Changes to a minibinder against a RelE/ParE family toxin

The target is a type II toxin-antitoxin system RelE/ParE family toxin from Nocardiopsis.

Target sequence: MYKVDFDDVAKEQLRELPEHLRPPLAALMDLLELQPWSGAPYNRARPDANIRVHSLGEESQCSVIYLIVDHLELVEILRIIWVD

Starting binder sequence: NKEEEELIDDFAIHTLKVLKKEAEDLLEAADEKDPEAIKAQRKEIRDAVEEIFEIYVNNMDEEEKKENEKDIALLKLLKDEIDDLLEKAEKKQ

A model of the two together, with the target as the first chain:
């Protein structure tokens, strides 16, 4: 089971995150603990690469970019980006 | 928030700083891990560094390289530091 941590930039974004996106983000963190590779590759030219992306919200208005450190079973959230 | 106007190099720089910390942690633990685990984690970190360069540096034209000269130099410095840390971790095992 992977540990999900936030980079300093992502922590600041988390503090500003709209309340309606917090439950979907929590659900994503649970998913990432079990299935970190479920996100799309950030770089489509490298489909197996460790930088991944998930979309949140019914209109995919929030993107979460994260790094998998597979051999530490760690997910590092790098950016949380949304459109209000 | 909108990160669309944040410079691509800022995300790249922060990602390499995360990878540098992972390389530092690997070096600190190197004598406690088996050699195959060290080899695999070194490759994982190097591949991520290469992905960042492929996305943000390798496809720049000459004008873009000049406009981003300082950030490219910082990315190369971070890559060199990561490579040095990973080499030291390999030798420590």
């Amino acid at each position: 089971m992977y540990k999900v941590d936030f980079d300093d930039v992502a922590k600041e974004q988390l503090r500003e995150l709209p309340e309606h996106l917090r439950p979907p983000l929590a659900a994503l963190m649970d998913l990432l603990e079990l299935q970190p590779w479920s996100g799309a590759p950030y770089n489509r030219a490298r489909p197996d690469a460790n930088i991944r992306v998930h979309s949140l919200g019914e209109e995919s208005q929030c993107s979460v970019i994260y790094l998998i450190v597979d051999h530490l079973e760690l997910v590092e959230i790098l950016r949380i980006i949304w459109v209000d | 928030n909108k990160e669309e106007e944040e410079l691509i190099d800022d995300f790249a720089i922060h990602t390499l700083k995360v990878l540098k910390k992972e390389a530092e942690d690997l070096l600190e633990a190197a004598d406690e891990k088996d050699p195959e685990a060290i080899k695999a984690q070194r490759k994982e970190i190097r591949d991520a560094v290469e992905e960042i360069f492929e996305i943000y540096v390798n496809n720049m034209d000459e004008e873009e390289k000049k406009e981003n000269e300082k950030d490219i130099a910082l990315l190369k410095l971070l890559k060199d530091e990561i490579d040095d840390l990973l080499e030291k971790a390999e030798k420590k095992q």

All structures and changes in binding described here are predicted, not measured.

1. Predicted binding by the L19V+E51Y+E54H variant trails that of the starting design, the first incumbent. In the incumbent, Leu19 rests on target Leu67, Glu51 lies against target Asn43, Arg46 and Ile51, and Glu54 forms a salt bridge with that arginine. Removing both carboxylates near Arg46 may be costly, but the variant cannot be placed reliably on the target.

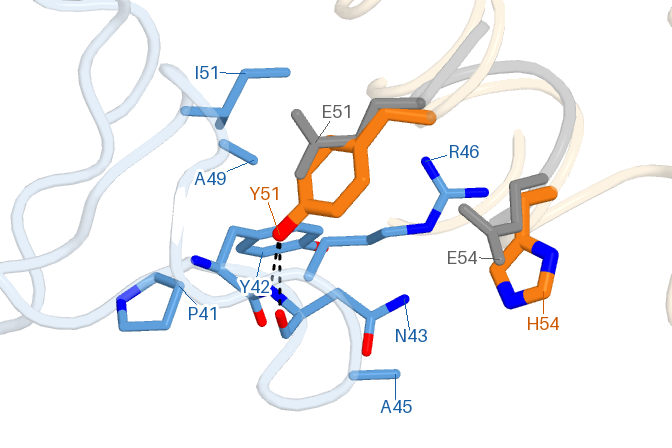
E51Y+E54H near target Asn43, Arg46 and Ile51, with old side chains gray, new ones orange and target residues blue. Dashes in these pictures mark polar contacts in a single prediction; the text goes by what most predictions agree on, which may be fewer bonds.

2. The next variant, L19V+A40S, is modelled as a looser binder than the incumbent. Binder Leu19 and Ala40 originally meet target Leu67 and His71, respectively. Valine may be too short to reach Leu67, although the new contacts are uncertain and neither change is isolated.

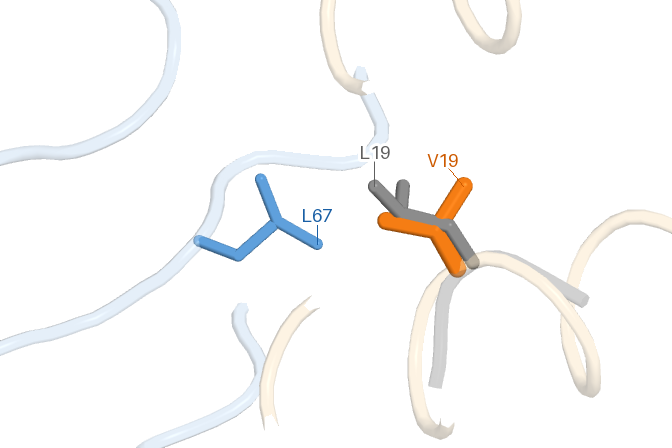
L19V beside target Leu67.

3. E44N+Y56E leaves the binder's predicted hold looser than the incumbent's. Binder Glu44 hydrogen-bonds to target Asn50, His71 and the backbone of Asp70 and His71, while binder Tyr56 leans on and hydrogen-bonds to target Tyr42. No dependable complex emerges, perhaps because both sites on helix 2 are disturbed at once.

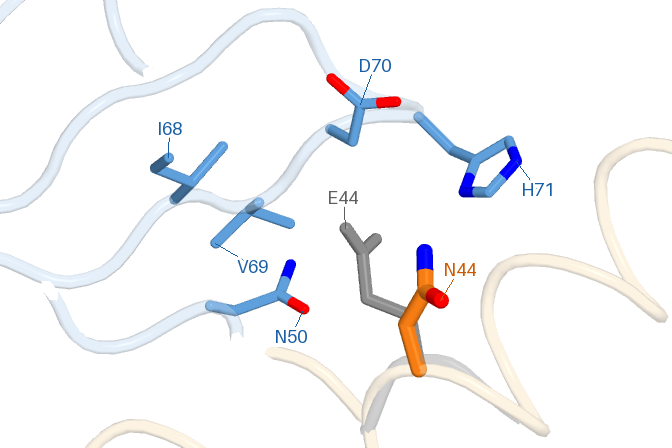
E44N overlaid on the earlier pose, with target Asn50, Asp70 and His71.

4. Computed binding by F11W+E51F falls below the incumbent's. Binder Phe11 nestles among target Tyr42, Ile65, Leu78 and Arg79, where tryptophan may fit poorly, and E51F removes a charge beside target Arg46. The variant's placement is unresolved, so both explanations are tentative.

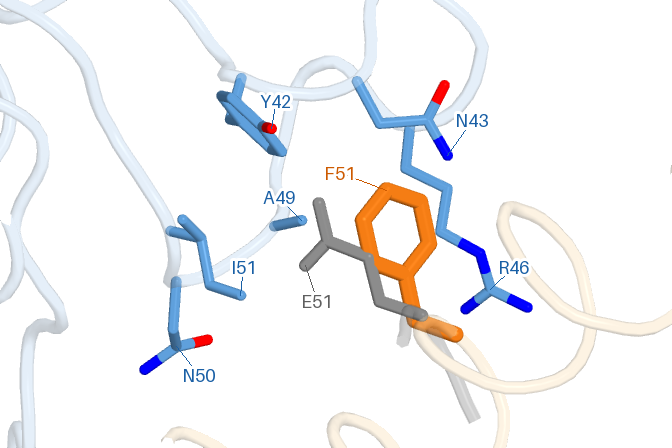
E51F overlaid on the earlier pose, with target Asn43, Arg46 and Ile51.

5. With F11S+E51Q, the binder is expected to bind more loosely than the incumbent. Serine gives up the ring that meets target Tyr42 and Leu78, while glutamine keeps the size of binder Glu51 without its charge. Either loss could matter, and no trustworthy structure distinguishes them.

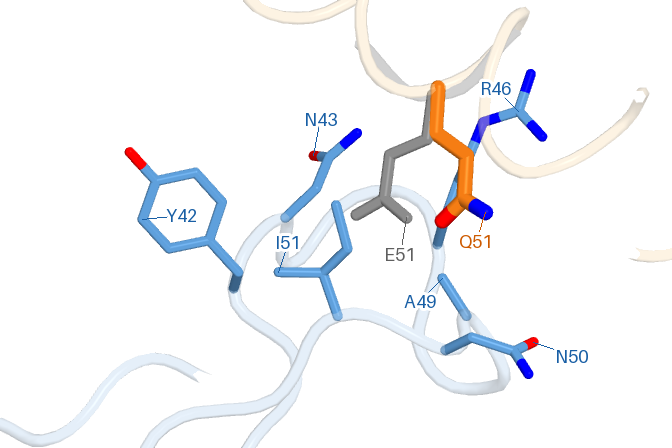
E51Q overlaid on the earlier pose, with target Asn43, Arg46 and Ile51.

6. T15V+E22H makes the predicted hold far tighter, and this variant becomes the incumbent. Binder His22 keeps the contact with target Val69 and adds a hydrogen bond to target Glu76, plausibly suiting that acid better than another glutamate does. Binder Val15, like the threonine, only grazes target Ile51 and Leu78. Elsewhere, binder His14 gains contact with target Leu78 and a hydrogen bond to target Arg79, while binder Leu19 eases off target Leu67. Neither change can be credited alone.

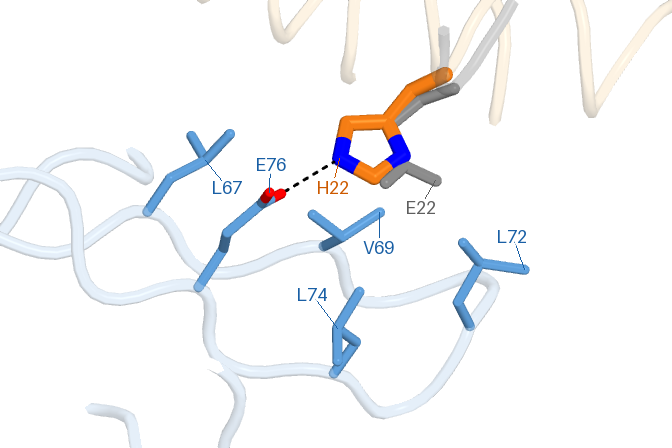
E22H near target Val69 and Glu76.

7. Predicted binding by V15I+E50R+E54Y falls far short of the incumbent's. The incumbent's Glu50 and Glu54 both form salt bridges with target Arg46. Removing both acids and introducing a positive charge probably disfavors this site, though the larger binder residue 15 may contribute and the new arrangement is uncertain.

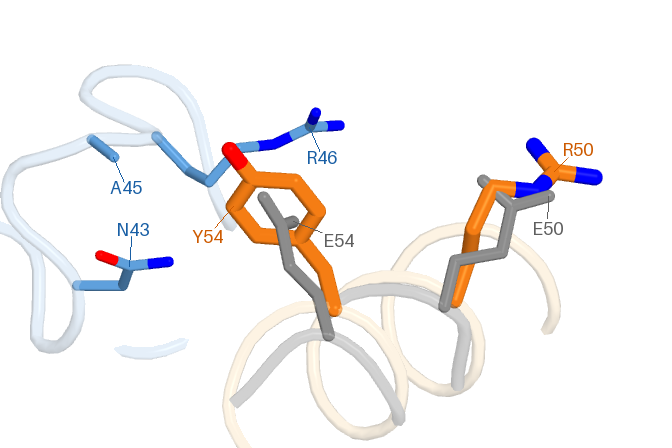
E50R+E54Y near target Asn43, Ala45 and Arg46.

8. The E44K+E51Y variant is modelled as a far looser binder than the incumbent, with no reliable placement. Although binder Glu44 sits near the like charge of target Asp70, lysine cannot accept the hydrogen bonds that the backbone there offers. Tyrosine also replaces the acid beside target Arg46, so the cause may be shared.

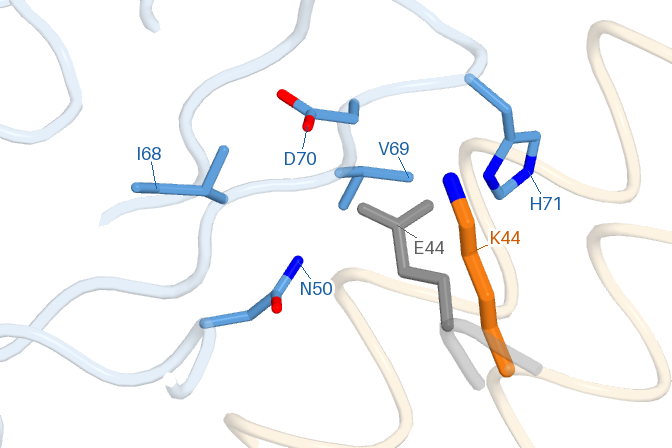
E44K overlaid on the earlier pose, with target Asn50, Asp70 and His71.

9. V15I+E50N loosens the predicted hold relative to the incumbent. Binder Ile15 settles against target Ile51 and Leu78, which valine only brushes, and binder Asn1 gains a backbone hydrogen bond with target Trp82. However, binder residue 50 loses its salt bridge to target Arg46, and binder His14 leaves target Leu78. These losses appear to outweigh the gains.

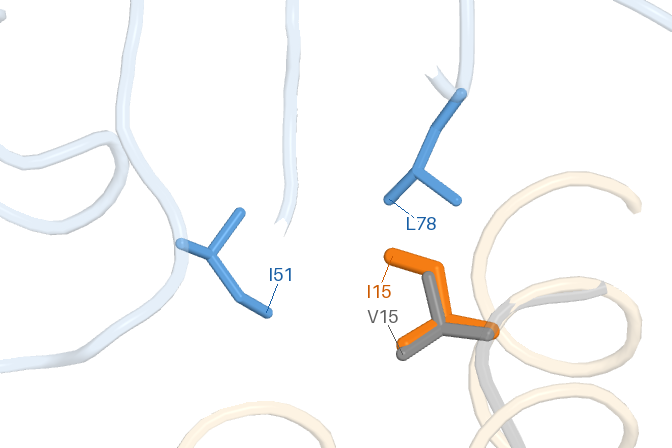
V15I beside target Ile51 and Leu78.

10. Computed binding by K33L+E51M lags far behind the incumbent's. Binder loop residue 33 has no lasting target contact in either form. Binder Met51 still meets target Asn43 and Arg46 and adds Ile51, while binder Glu44 loses its hydrogen bond to target Asn50. Extra nonpolar contact seems a poor substitute for a negative charge near the arginine, though an effect of K33L is not excluded.

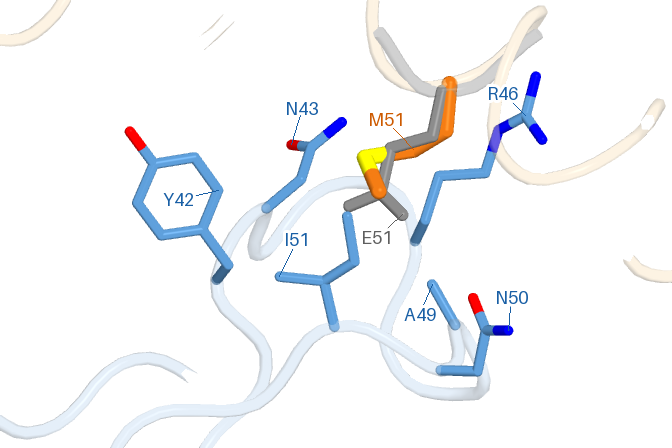
E51M near target Asn43, Arg46 and Ile51.

11. With L19F+H22R+E44Y, the binder is predicted to bind far more loosely than the incumbent. Bulkier residues replace binder Leu19 near target Leu67, binder His22 at target Glu76, and the acid bonded to target Asn50 and His71. Crowding and lost hydrogen bonds are plausible, but the complex is too uncertain to show either.

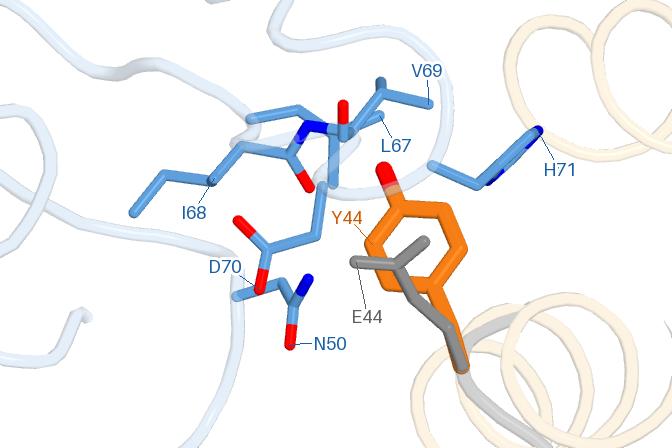
E44Y overlaid on the earlier pose, with target Asn50, Asp70 and His71.

12. A40G+Q41I tightens the modelled hold over the incumbent's, and both changes are carried forward. Binder Gln41 contacts only target His71, whereas isoleucine also reaches target Leu72, a suitable partner for a nonpolar side chain. Binder Gly40 skims His71, where alanine has no persistent contact in the incumbent. The pair may improve the fit against this target helix.

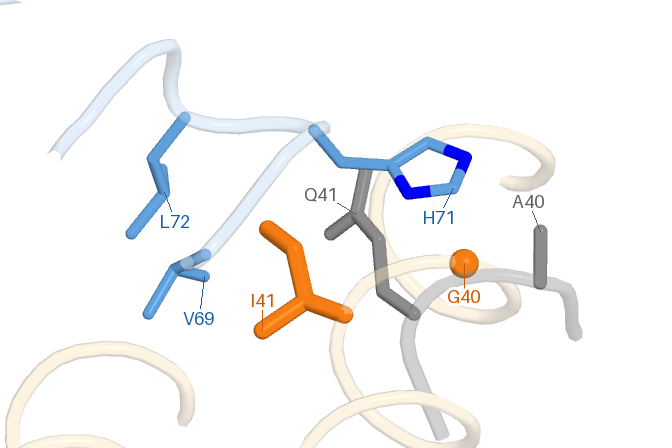
A40G+Q41I near target His71 and Leu72.

13. Predicted binding by L7V+D47E resembles that of the incumbent, which is retained. Binder loop residue 7 gains only a glancing contact with target Arg79, and either acid at binder position 47 scarcely reaches target Arg46. A new contact between binder Asn1 and target Trp82 brings no evident benefit.

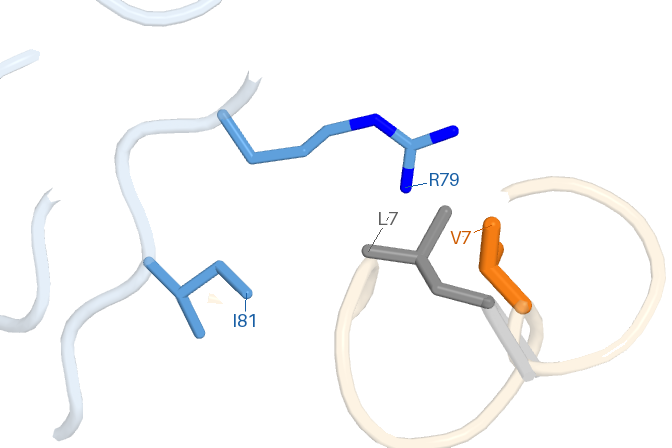
L7V near target Arg79 and Ile81.

14. The E44D+A48G+L77K variant is computed to be a tighter binder than the incumbent and replaces it. The shorter binder Asp44 keeps the hydrogen bonds to target His71 and the Asp70 and His71 backbone, and has a backbone hydrogen bond with target Asn50. Binder Gly48 now lightly meets target Asn50 and Ile51, while binder residue 77, in helix 3, stays off the interface. Binder Leu19 regains target Leu67, binder Gly40 gains a backbone hydrogen bond to His71, and a salt bridge to target Arg46 passes from binder Glu54 to Glu51. Smaller side chains may let helix 2 seat better, although no change is isolated.

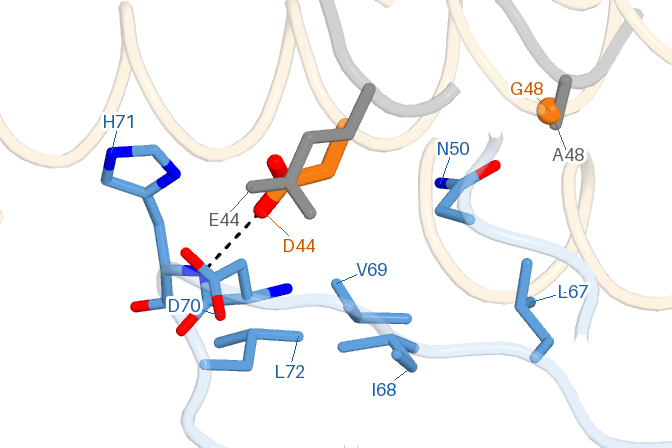
E44D+A48G near target Asn50, Asp70 and His71.

15. I8E+E54S leaves the predicted hold about as it is, and the incumbent stays. Binder loop residue 8 has no stable target contact before or after. Serine at binder position 54 trades packing against target Arg46 for faint contact with it and target Asn43, perhaps tolerated because binder Glu51 now pairs with the arginine.

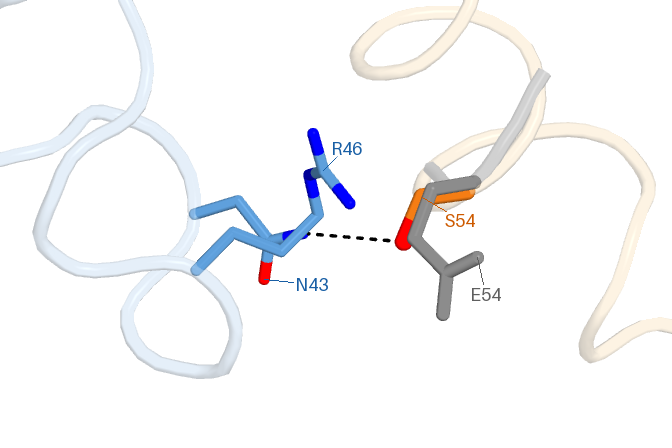
E54S beside target Asn43 and Arg46.

16. Modelled binding by E54S+I55A roughly matches the incumbent's, and neither change is kept. Binder Ala55 retains the isoleucine's contact with target Asn43 but loses target Tyr42. Binder Ser54 hydrogen-bonds to Asn43 instead of resting on target Arg46, and binder Glu51 bonds to the Asn43 backbone. Binder Gly48 adds a backbone hydrogen bond to target Asn50, and binder Tyr56 settles against Tyr42. Gains and losses appear to cancel.

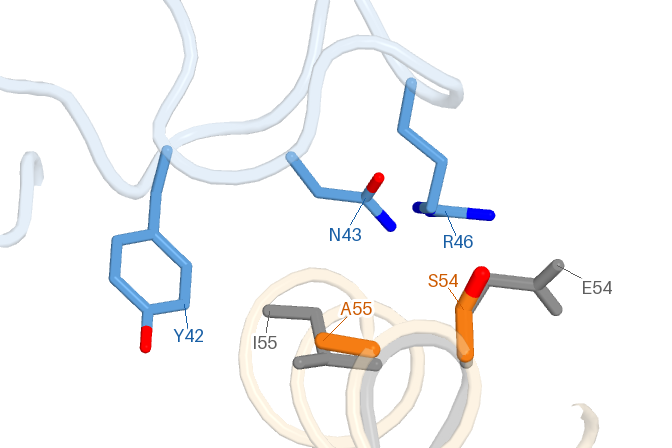
E54S+I55A near target Tyr42, Asn43 and Arg46.

17. With I41M+E51K, the binder is expected to bind far more loosely than the incumbent. Lysine puts a positive charge where binder Glu51 pairs with target Arg46, and methionine alters the side chain facing target His71 and Leu72. Repulsion is a reasonable inference, although the variant has no well-defined position on the target.

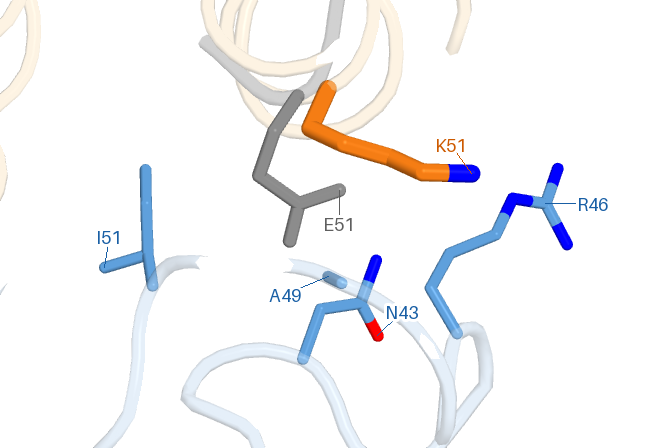
E51K near target Arg46, Ala49 and Ile51.

The best design overall is variant 14, which carries T15V+E22H+A40G+Q41I+E44D+A48G+L77K. Its interface is modelled with confidence, and its predicted binding is far stronger than the starting design's.

Final binder sequence: NKEEEELIDDFAIHVLKVLKKHAEDLLEAADEKDPEAIKGIRKDIRDGVEEIFEIYVNNMDEEEKKENEKDIALLKKLKDEIDDLLEKAEKKQ

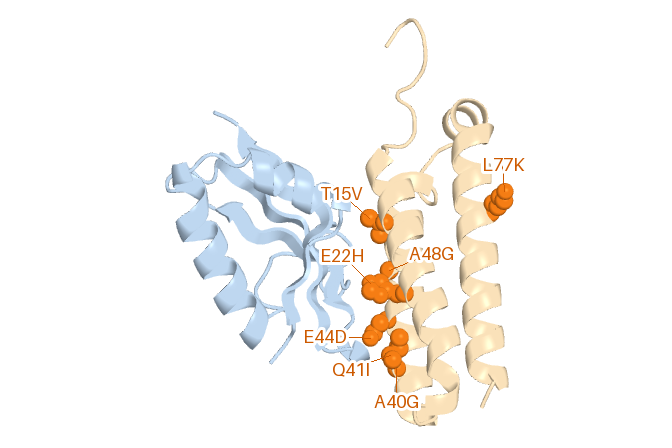
The final complex, with the target pale blue, the binder pale orange and side chains that differ from the start as orange spheres.

On binder helix 1, the predictions favor phenylalanine at 11 against target Tyr42, Ile65, Leu78 and Arg79, and histidine at 22 to hydrogen-bond with target Glu76. Between them, binder His14 bonds to target Asp7, and the aliphatic binder Val18 and Leu19 cover target Leu78 and Leu67.

On helix 2, they favor a nonpolar residue such as isoleucine at 41 against target His71 and Leu72, an acid at 44 for the backbone of target Asp70 and His71, and glutamate at 51 beside target Arg46. Glycines at 40 and 48 accompany predicted gains. Binder Ile52 meets target Ile51 and binder Tyr56 hydrogen-bonds to target Tyr42, while binder positions 54 and 55 tolerate smaller residues.

The predictions disfavor variants that remove the acid at binder position 44, 50 or 51, or that replace binder Phe11, Leu19 or Tyr56. Because every variant combines changes, each preference at a single position remains an inference.